# Side-chain changes in a nanobody against a Microbacteriaceae peroxiredoxin

The surface covered by the nanobody was a largely helical patch of a Microbacteriaceae peroxiredoxin, where alanines, leucines and a proline lay among charged side chains. All structures and binding outcomes described here came from computation, and none was measured.

Target sequence: MQARTTPIAPGDTVPRFELTRPDDAPVELRELLDADRTLLYFMRTPTCPVCHAHLRQMERTEVEDVALAERLVVIVPGDAQDTANVAARHPLLSGRIVGSLDAHAAVGLFVRAGLQQSGSFVVDQSGTVLTARTATVPVNAYREAEAIGCLTAAGRGNIPTQ

Starting nanobody: QVQLVESGGGLVQPGGSLRLSCAASRSLSDFYNMGWYRQAPGKERESVASHLSSSHIYYADSVKGRFTISRDNAKNTVYLQMNSLKPEDTAVYYCTTFDRPRYKPSWGQGTQVTVSS

The predicted pose of the binder on its target:
């Protein structure tokens, strides 16, 4: 399988890749795209401290702005055990945490100088990319105001409430 | 839809023990995970311990070896046994779950644990 040389961009459709739940059950991305818009967050590694800080921020947002978890998919670059370790650490997101060995390459997140790139993509229900944020340095992989703004831009009645 | 009822908090001396309970209104098999997080005043909330439906268990580094999470499927209850308590364990403890049928998290109202010397 050949990795992309550029990340997916607005207007592209997210390609197919294999996803597994923490219990090693397969899942298709489209099964997770229930909301009008969904944030796909690609972690750098299963143990990355900055990535876990982003997940903690998302858990705070979920407590404060109900329904972020149903508009979020976290993609762990790893096997089922890596995925389970991440899911167990983030109980408010655990049903939205999935693993893949090929999703990062499929969306054009490279390994550069031994470092796995990470990123955030907001997609619609068909998997069409609306916004794209890629990062070599993981601190730049997630910007809350940008993500929430895009997730809520089209919605009425589905906007999170306290 | 799911109701979570926490109990077992209170005031305890350093070095003491408490057992927190979280009773769920539905079968524990309906959840991807059940767990505990805590929030002390002025601090960010943190996941303390969790038990996935796949039997994977997580403990925060700050509680490893002192806290034990367990479940009783017959009673739809998850427990957190907290031993060797320290003042820094003082926090509100929340039971959490991720509801498999609804793809939504739920949490209880919290129970206060105070460790005072």
């Amino acid at each position: 399988m050949q990795a992309r040389t550029t990340p997916i961009a607005p207007g592209d459709t997210v390609p197919r890749f294999e996803l597994t739940r923490p219990d090693d059950a397969p899942v298709e991305l489209r099964e997770l795209l229930d909301a009008d818009r969904t944030l796909l967050y690609f972690m750098r590694t299963p143990t990355c401290p900055v990535c876990h800080a982003h997940l903690r921020q998302m858990e705070r947002t979920e407590v404060e702005d109900v329904a972020l978890a149903e508009r979020l998919v976290v993609i762990v670059p790893g096997d089922a055990q890596d995925t389970a370790n991440v899911a167990a650490r983030h109980p408010l997101l655990s049903g939205r945490i999935v693993g893949s060995l090929d999703a990062h390459a499929a969306v054009g997140l490279f390994v550069r100088a031994g470092l796995q790139q990470s990123g955030s993509f907001v997609v619609d229900q068909s998997g069409t990319v609306l916004t794209a944020r890629t990062a070599t340095v993981p601190v730049n992989a997630y910007r809350e105001a940008e993500a929430i703004g895009c997730l809520t831009a089209a919605g009425r009645g589905n906007i999170p409430t306290q | 839809q799911v109701q979570l009822v926490e109990s077992g908090g209170g005031l305890v001396q350093p070095g003491g023990s408490l057992r927190l309970s979280c009773a769920a209104s539905r079968s524990l098999s309906d959840f991807y995970n059940m767990g505990w997080y805590r929030q002390a005043p002025g601090k960010e909330r943190e996941s303390v311990a969790s038990h996935l439906s796949s039997s994977h268990i997580y403990y925060a580094d700050s509680v490893k070896g002192r806290f034990t999470i367990s479940r009783d499927n017959a009673k739809n209850t998850v427990y957190l046994q907290m031993n060797s308590l320290k003042p820094e364990d003082t926090a509100v403890y929340y039971c959490t779950t991720f509801d498999r049928p609804r793809y939504k998290p739920s949490w209880g109202q919290g129970t206060q644990v105070t460790v005072s010397s």

Residues were numbered sequentially along each chain, without an antibody numbering scheme. The binder's CDR2 initially lay along target residues Q81 to R89, while CDR3 and the framework gathered around target L92. Each variant was built on, and compared with, the best design so far, termed the working design.

## H56→F + T96→R

With H56→F + T96→R, the nanobody was predicted to bind far more loosely. In CDR2, H56 had rested on target Q81, A84 and N85 and hydrogen-bonded to N85; in CDR3, T96 had lain against target L92. The variant had no reliable pose. Phenylalanine cannot make that hydrogen bond, and arginine brings bulk and charge to a leucine contact, so either change could have been responsible.

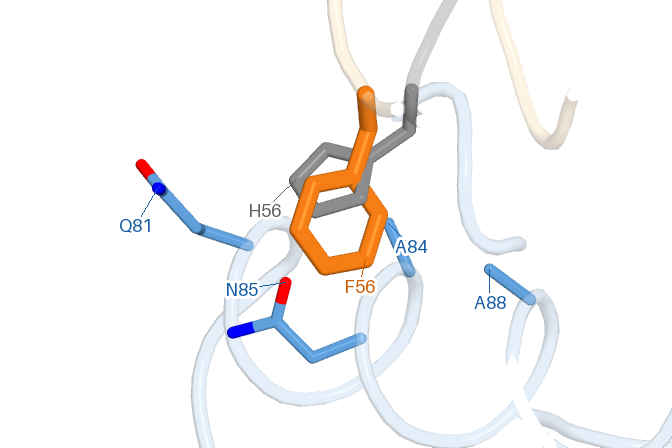
H56→F, overlaid on the earlier pose near target Q81, A84, N85 and A88, with the old side chain gray, the new one orange and target residues blue. Each close-up shows one of several predicted models, with close polar atoms joined by dashes; the text follows the consensus of the predictions, so the two can differ.

## Y58→R

For the Y58→R variant, computed affinity declined sharply. The CDR2 tyrosine had covered target A88 and R89, and no convincing complex was modelled after its replacement. An aromatic ring can lie flat against an arginine, whereas a second arginine would probably repel it.

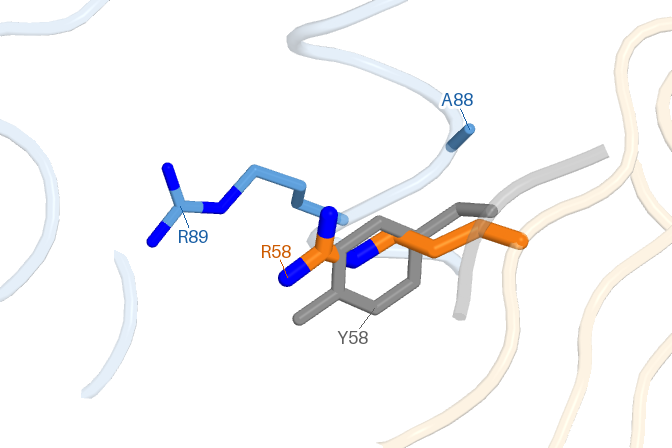
Y58→R beside target A88 and R89.

## P105→R

With P105→R introduced, predicted affinity fell steeply. This CDR3 proline had nestled against target E62, A69 and L92, and the variant could not be placed with confidence. Although arginine might have paired with E62, the site appeared to favor a compact ring that also restrained the loop.

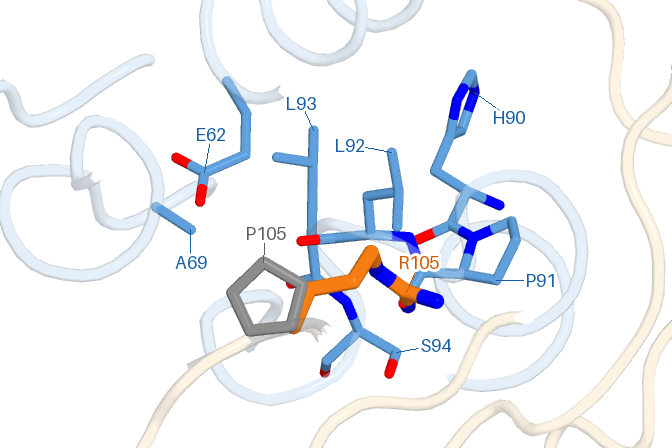
P105→R, overlaid on the earlier pose near target E62, A69 and L92.

## S54→G + T97→S

Given S54→G + T97→S, the nanobody was expected to bind worse. Glycine gave up the contact between CDR2 S54 and target D23, while neither residue at CDR3 position 97 touched the target consistently. The lost contact or greater loop flexibility could have mattered, but the changes were not tested apart.

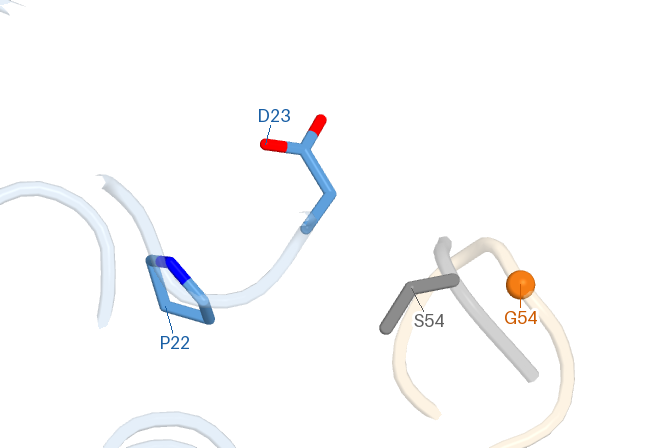
S54→G beside target P22 and D23.

## L52→S + F98→L

The L52→S + F98→L variant was modelled as binding much more loosely. L52 in CDR2 had covered target A84, A87 and A88, and F98 in CDR3 had spanned target L92, L93, G95 and R96. No dependable pose emerged. Both changes removed nonpolar surface, and their separate costs remained unknown.

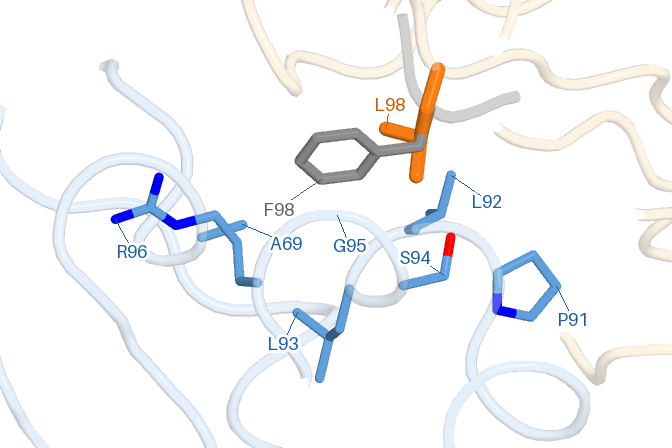
F98→L among target L92, L93, G95 and R96.

## Y58→Q

For Y58→Q, predicted affinity dropped markedly. The tyrosine's packing against target A88 and R89 gave way to an uncertain pose. Since glutamine is neutral, charge repulsion could not account for both results at this position; loss of the aromatic ring was the likelier common cause.

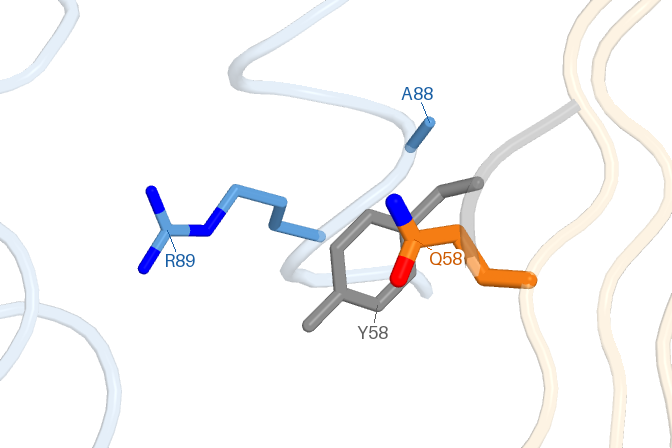
Y58→Q beside target A88 and R89.

## F98→H

With F98→H in place, computed affinity fell. Histidine kept the contact with target L92 and hydrogen-bonded to S94 and the P91 backbone, but left L93, G95 and R96. Among other shifts, binder Y32 lost its hydrogen bond to target R21. The new polar bonds apparently did not repay the loss of phenylalanine's broader packing.

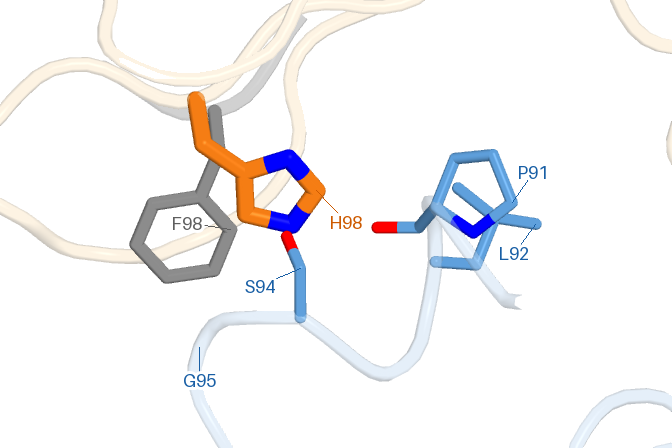
F98→H near target P91, L92, S94 and G95, with the earlier binder overlaid on the new pose.

## P105→L

A nanobody given P105→L was expected to bind less well. Leucine reached target L92 but not E62 or A69, and binder Y32 shifted toward target P22 and D23, losing its bond to R21. Together with the arginine result, this suggested that proline's shape mattered beyond its nonpolar character.

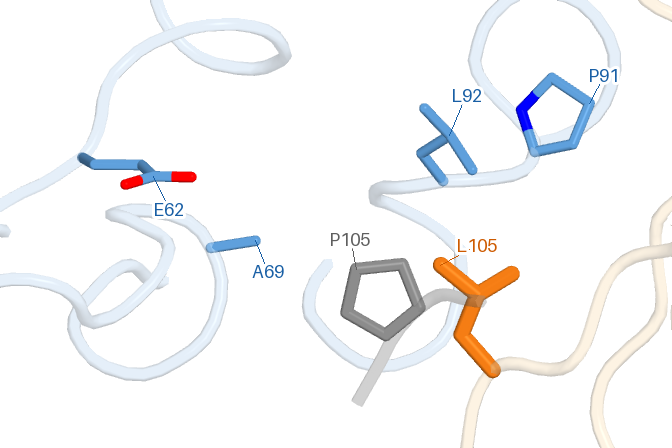
P105→L near target E62, A69 and L92.

## F98→Y

F98→Y loosened predicted binding. Tyrosine touched the same target residues as phenylalanine, L92, L93, G95 and R96, and binder S50 gained contact with target P91. The contacts therefore did not explain the decline, although shielding an unpaired hydroxyl from water may have carried a cost.

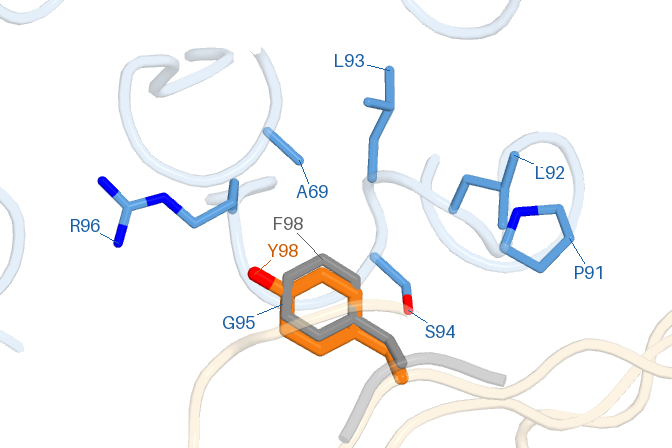
F98→Y among target L92, L93, G95 and R96.

## Y32→W + Y58→N

For Y32→W + Y58→N, modelled affinity declined greatly. Y32 in CDR1 had hydrogen-bonded to target R21 and lain against G95, while Y58 had covered target A88 and R89. The variant found no trustworthy pose. Removing the ring at position 58 had already proved costly, so little could be concluded about tryptophan.

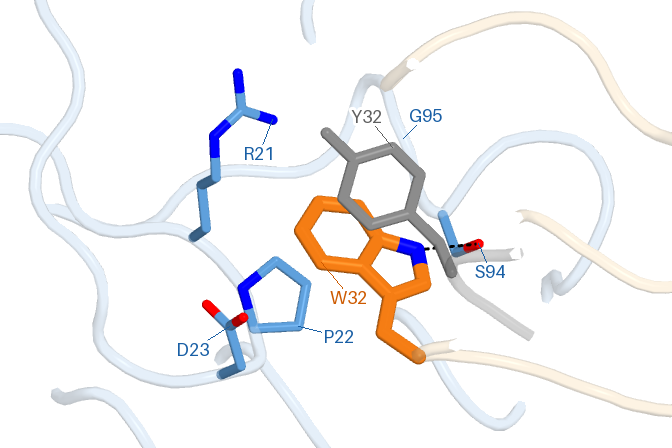
Y32→W near target R21, D23 and G95.

## Y103→R

With Y103→R introduced, predicted affinity rose. The CDR3 tyrosine had packed against and hydrogen-bonded to target R21; arginine instead formed a salt bridge with target D34 and a hydrogen bond to the E31 backbone. Its long, positive side chain seemed well suited to this acidic edge, enough to outweigh lost contacts such as binder F98 with target L92. This variant became the working design.

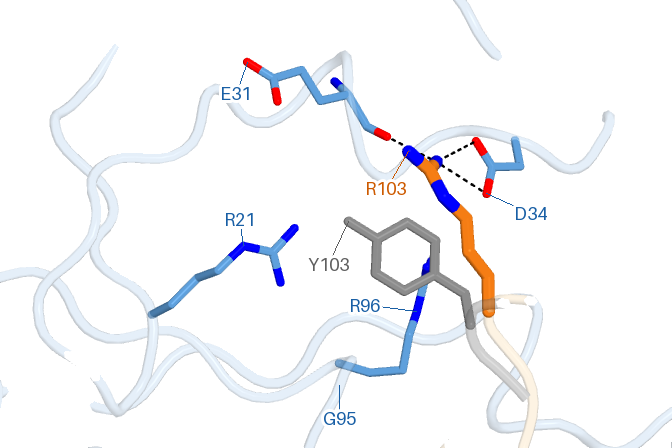
Y103→R near target R21, E31 and D34.

## Y32→I + R103→Y

Given Y32→I + R103→Y, the working design was expected to bind far worse. Isoleucine touched target S94 but lost the tyrosine's contacts with R21 and G95. The restored Y103 returned to target R21, abandoning the D34 salt bridge. Undoing the previous gain probably contributed, but isoleucine's share was not isolated.

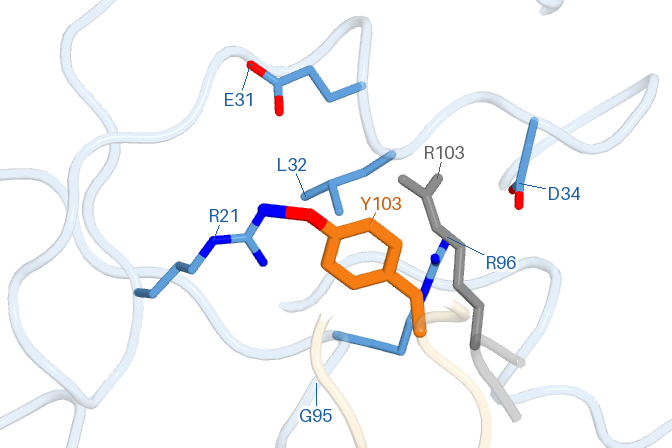
R103→Y near target R21, E31, L32 and D34.

## F98→Q

The F98→Q variant was computed to bind much more weakly. Phenylalanine had rested on target L93, G95 and R96, and with glutamine the pose became unreliable. Every replacement tested alone here was more polar, and this one, which also lacked a ring, was the most damaging, consistent with a need for a flat, nonpolar face.

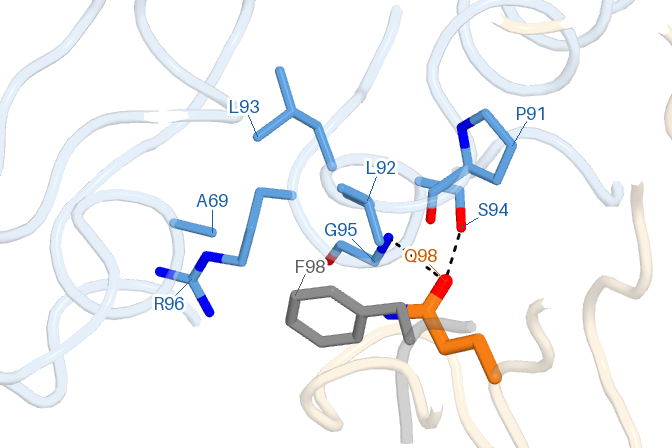
F98→Q near target L93, G95 and R96.

## Y32→K

For Y32→K, predicted affinity declined. Lysine exchanged the tyrosine's contacts with target R21, S94 and G95 for a salt bridge to D23. Meanwhile, binder R100 came close to the like-charged target R21, and binder R103 lost its bond to the target E31 backbone. Crowding of positive charges may have offset the new ion pair.

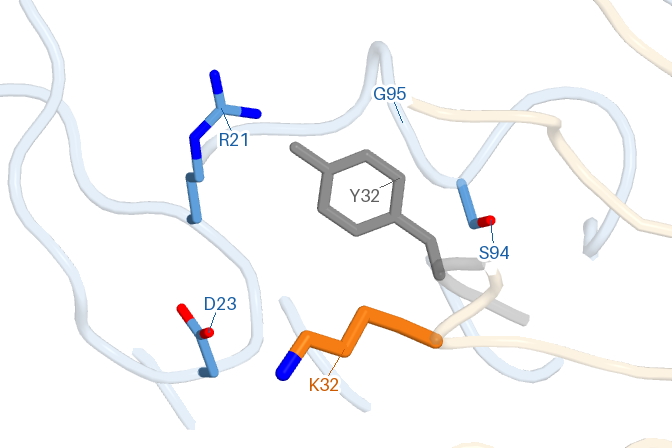
Y32→K near target R21, D23, S94 and G95.

## Y32→N + N33→P

With Y32→N + N33→P in CDR1, computed affinity increased. N32 only grazed target S94, giving up the tyrosine's bond to R21. At position 33, asparagine had touched target P91 and hydrogen-bonded to the A87 backbone; proline instead fitted against A88, P91 and S94. Binder F31 also settled onto target P22 and D23, although binder Y58 slipped off target A88. A better-seated, stiffer loop was a plausible explanation, but neither change could be credited alone. Both joined R103 in the working design.

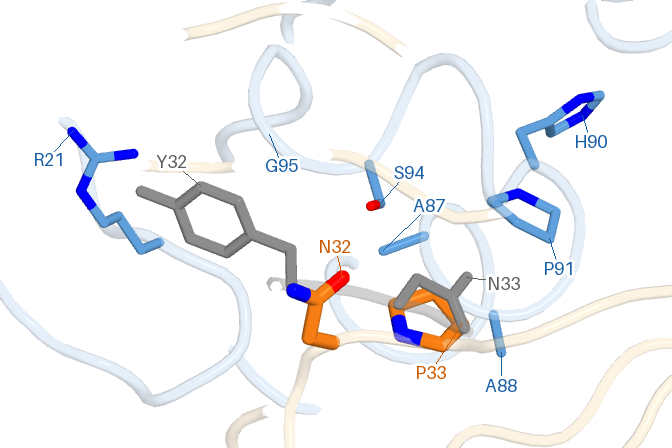
Y32→N + N33→P near target R21, A88, P91 and S94.

## Y58→I + T97→L

Given Y58→I + T97→L, the nanobody was expected to bind considerably worse. Y58 had lain against target R89, whereas T97 had only brushed target P91 and L92. No credible pose was obtained. The result matched the other losses of the ring at position 58, though the bulkier L97 could also have interfered.

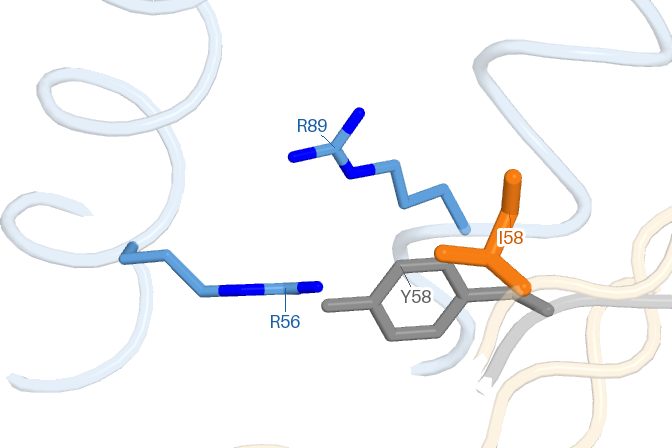
Y58→I, overlaid on the earlier pose near target R56 and R89.

## G35→S

The G35→S variant was predicted to bind about as tightly as the working design. At the end of CDR1, serine made fuller contact with target P91 than glycine had. However, binder F98 lost its backbone hydrogen bond to P91 while regaining target L92, and binder P33 left target A88. Gains and losses seemed to balance, and glycine was retained.

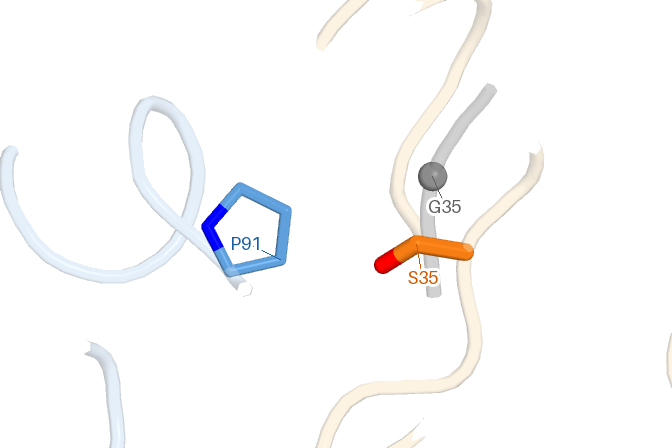
G35→S beside target P91.

## The final design

The best design carried Y32→N + N33→P + Y103→R. Its interface was modelled with confidence, and it was predicted to bind far better than the starting nanobody.

Final nanobody: QVQLVESGGGLVQPGGSLRLSCAASRSLSDFNPMGWYRQAPGKERESVASHLSSSHIYYADSVKGRFTISRDNAKNTVYLQMNSLKPEDTAVYYCTTFDRPRRKPSWGQGTQVTVSS

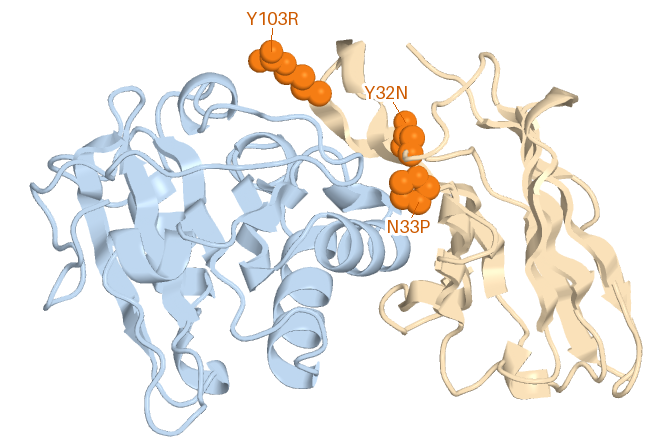
The final complex, with the target pale blue, the binder pale orange and side chains that differ from the start shown as orange spheres.

## What the predictions favored on this target

The predictions favored close, largely nonpolar packing around target P91 to R96. Binder position 98 was best served by phenylalanine, lying over target L93, G95 and R96, and position 105 by proline, against target A67, A69 and L92. Position 58 appeared to need an aromatic ring against target R89. At the margins, the models preferred arginine at binder position 103, paired with target D34, and the combination of N32 and P33, with the proline on target A88, P91 and S94.

Other binder contacts were retained without being tested singly: L52 and H56 along the target's A84 helix, Y37, T96 and W107 around target L92, and the E44 salt bridge to target R60.

The changes to avoid, according to the predictions, were removing the ring at binder position 58, adding polarity at 98, placing a longer, flexible side chain at 105 and introducing lysine at 32. New hydrogen bonds or salt bridges did not ensure better predicted binding when they displaced existing packing.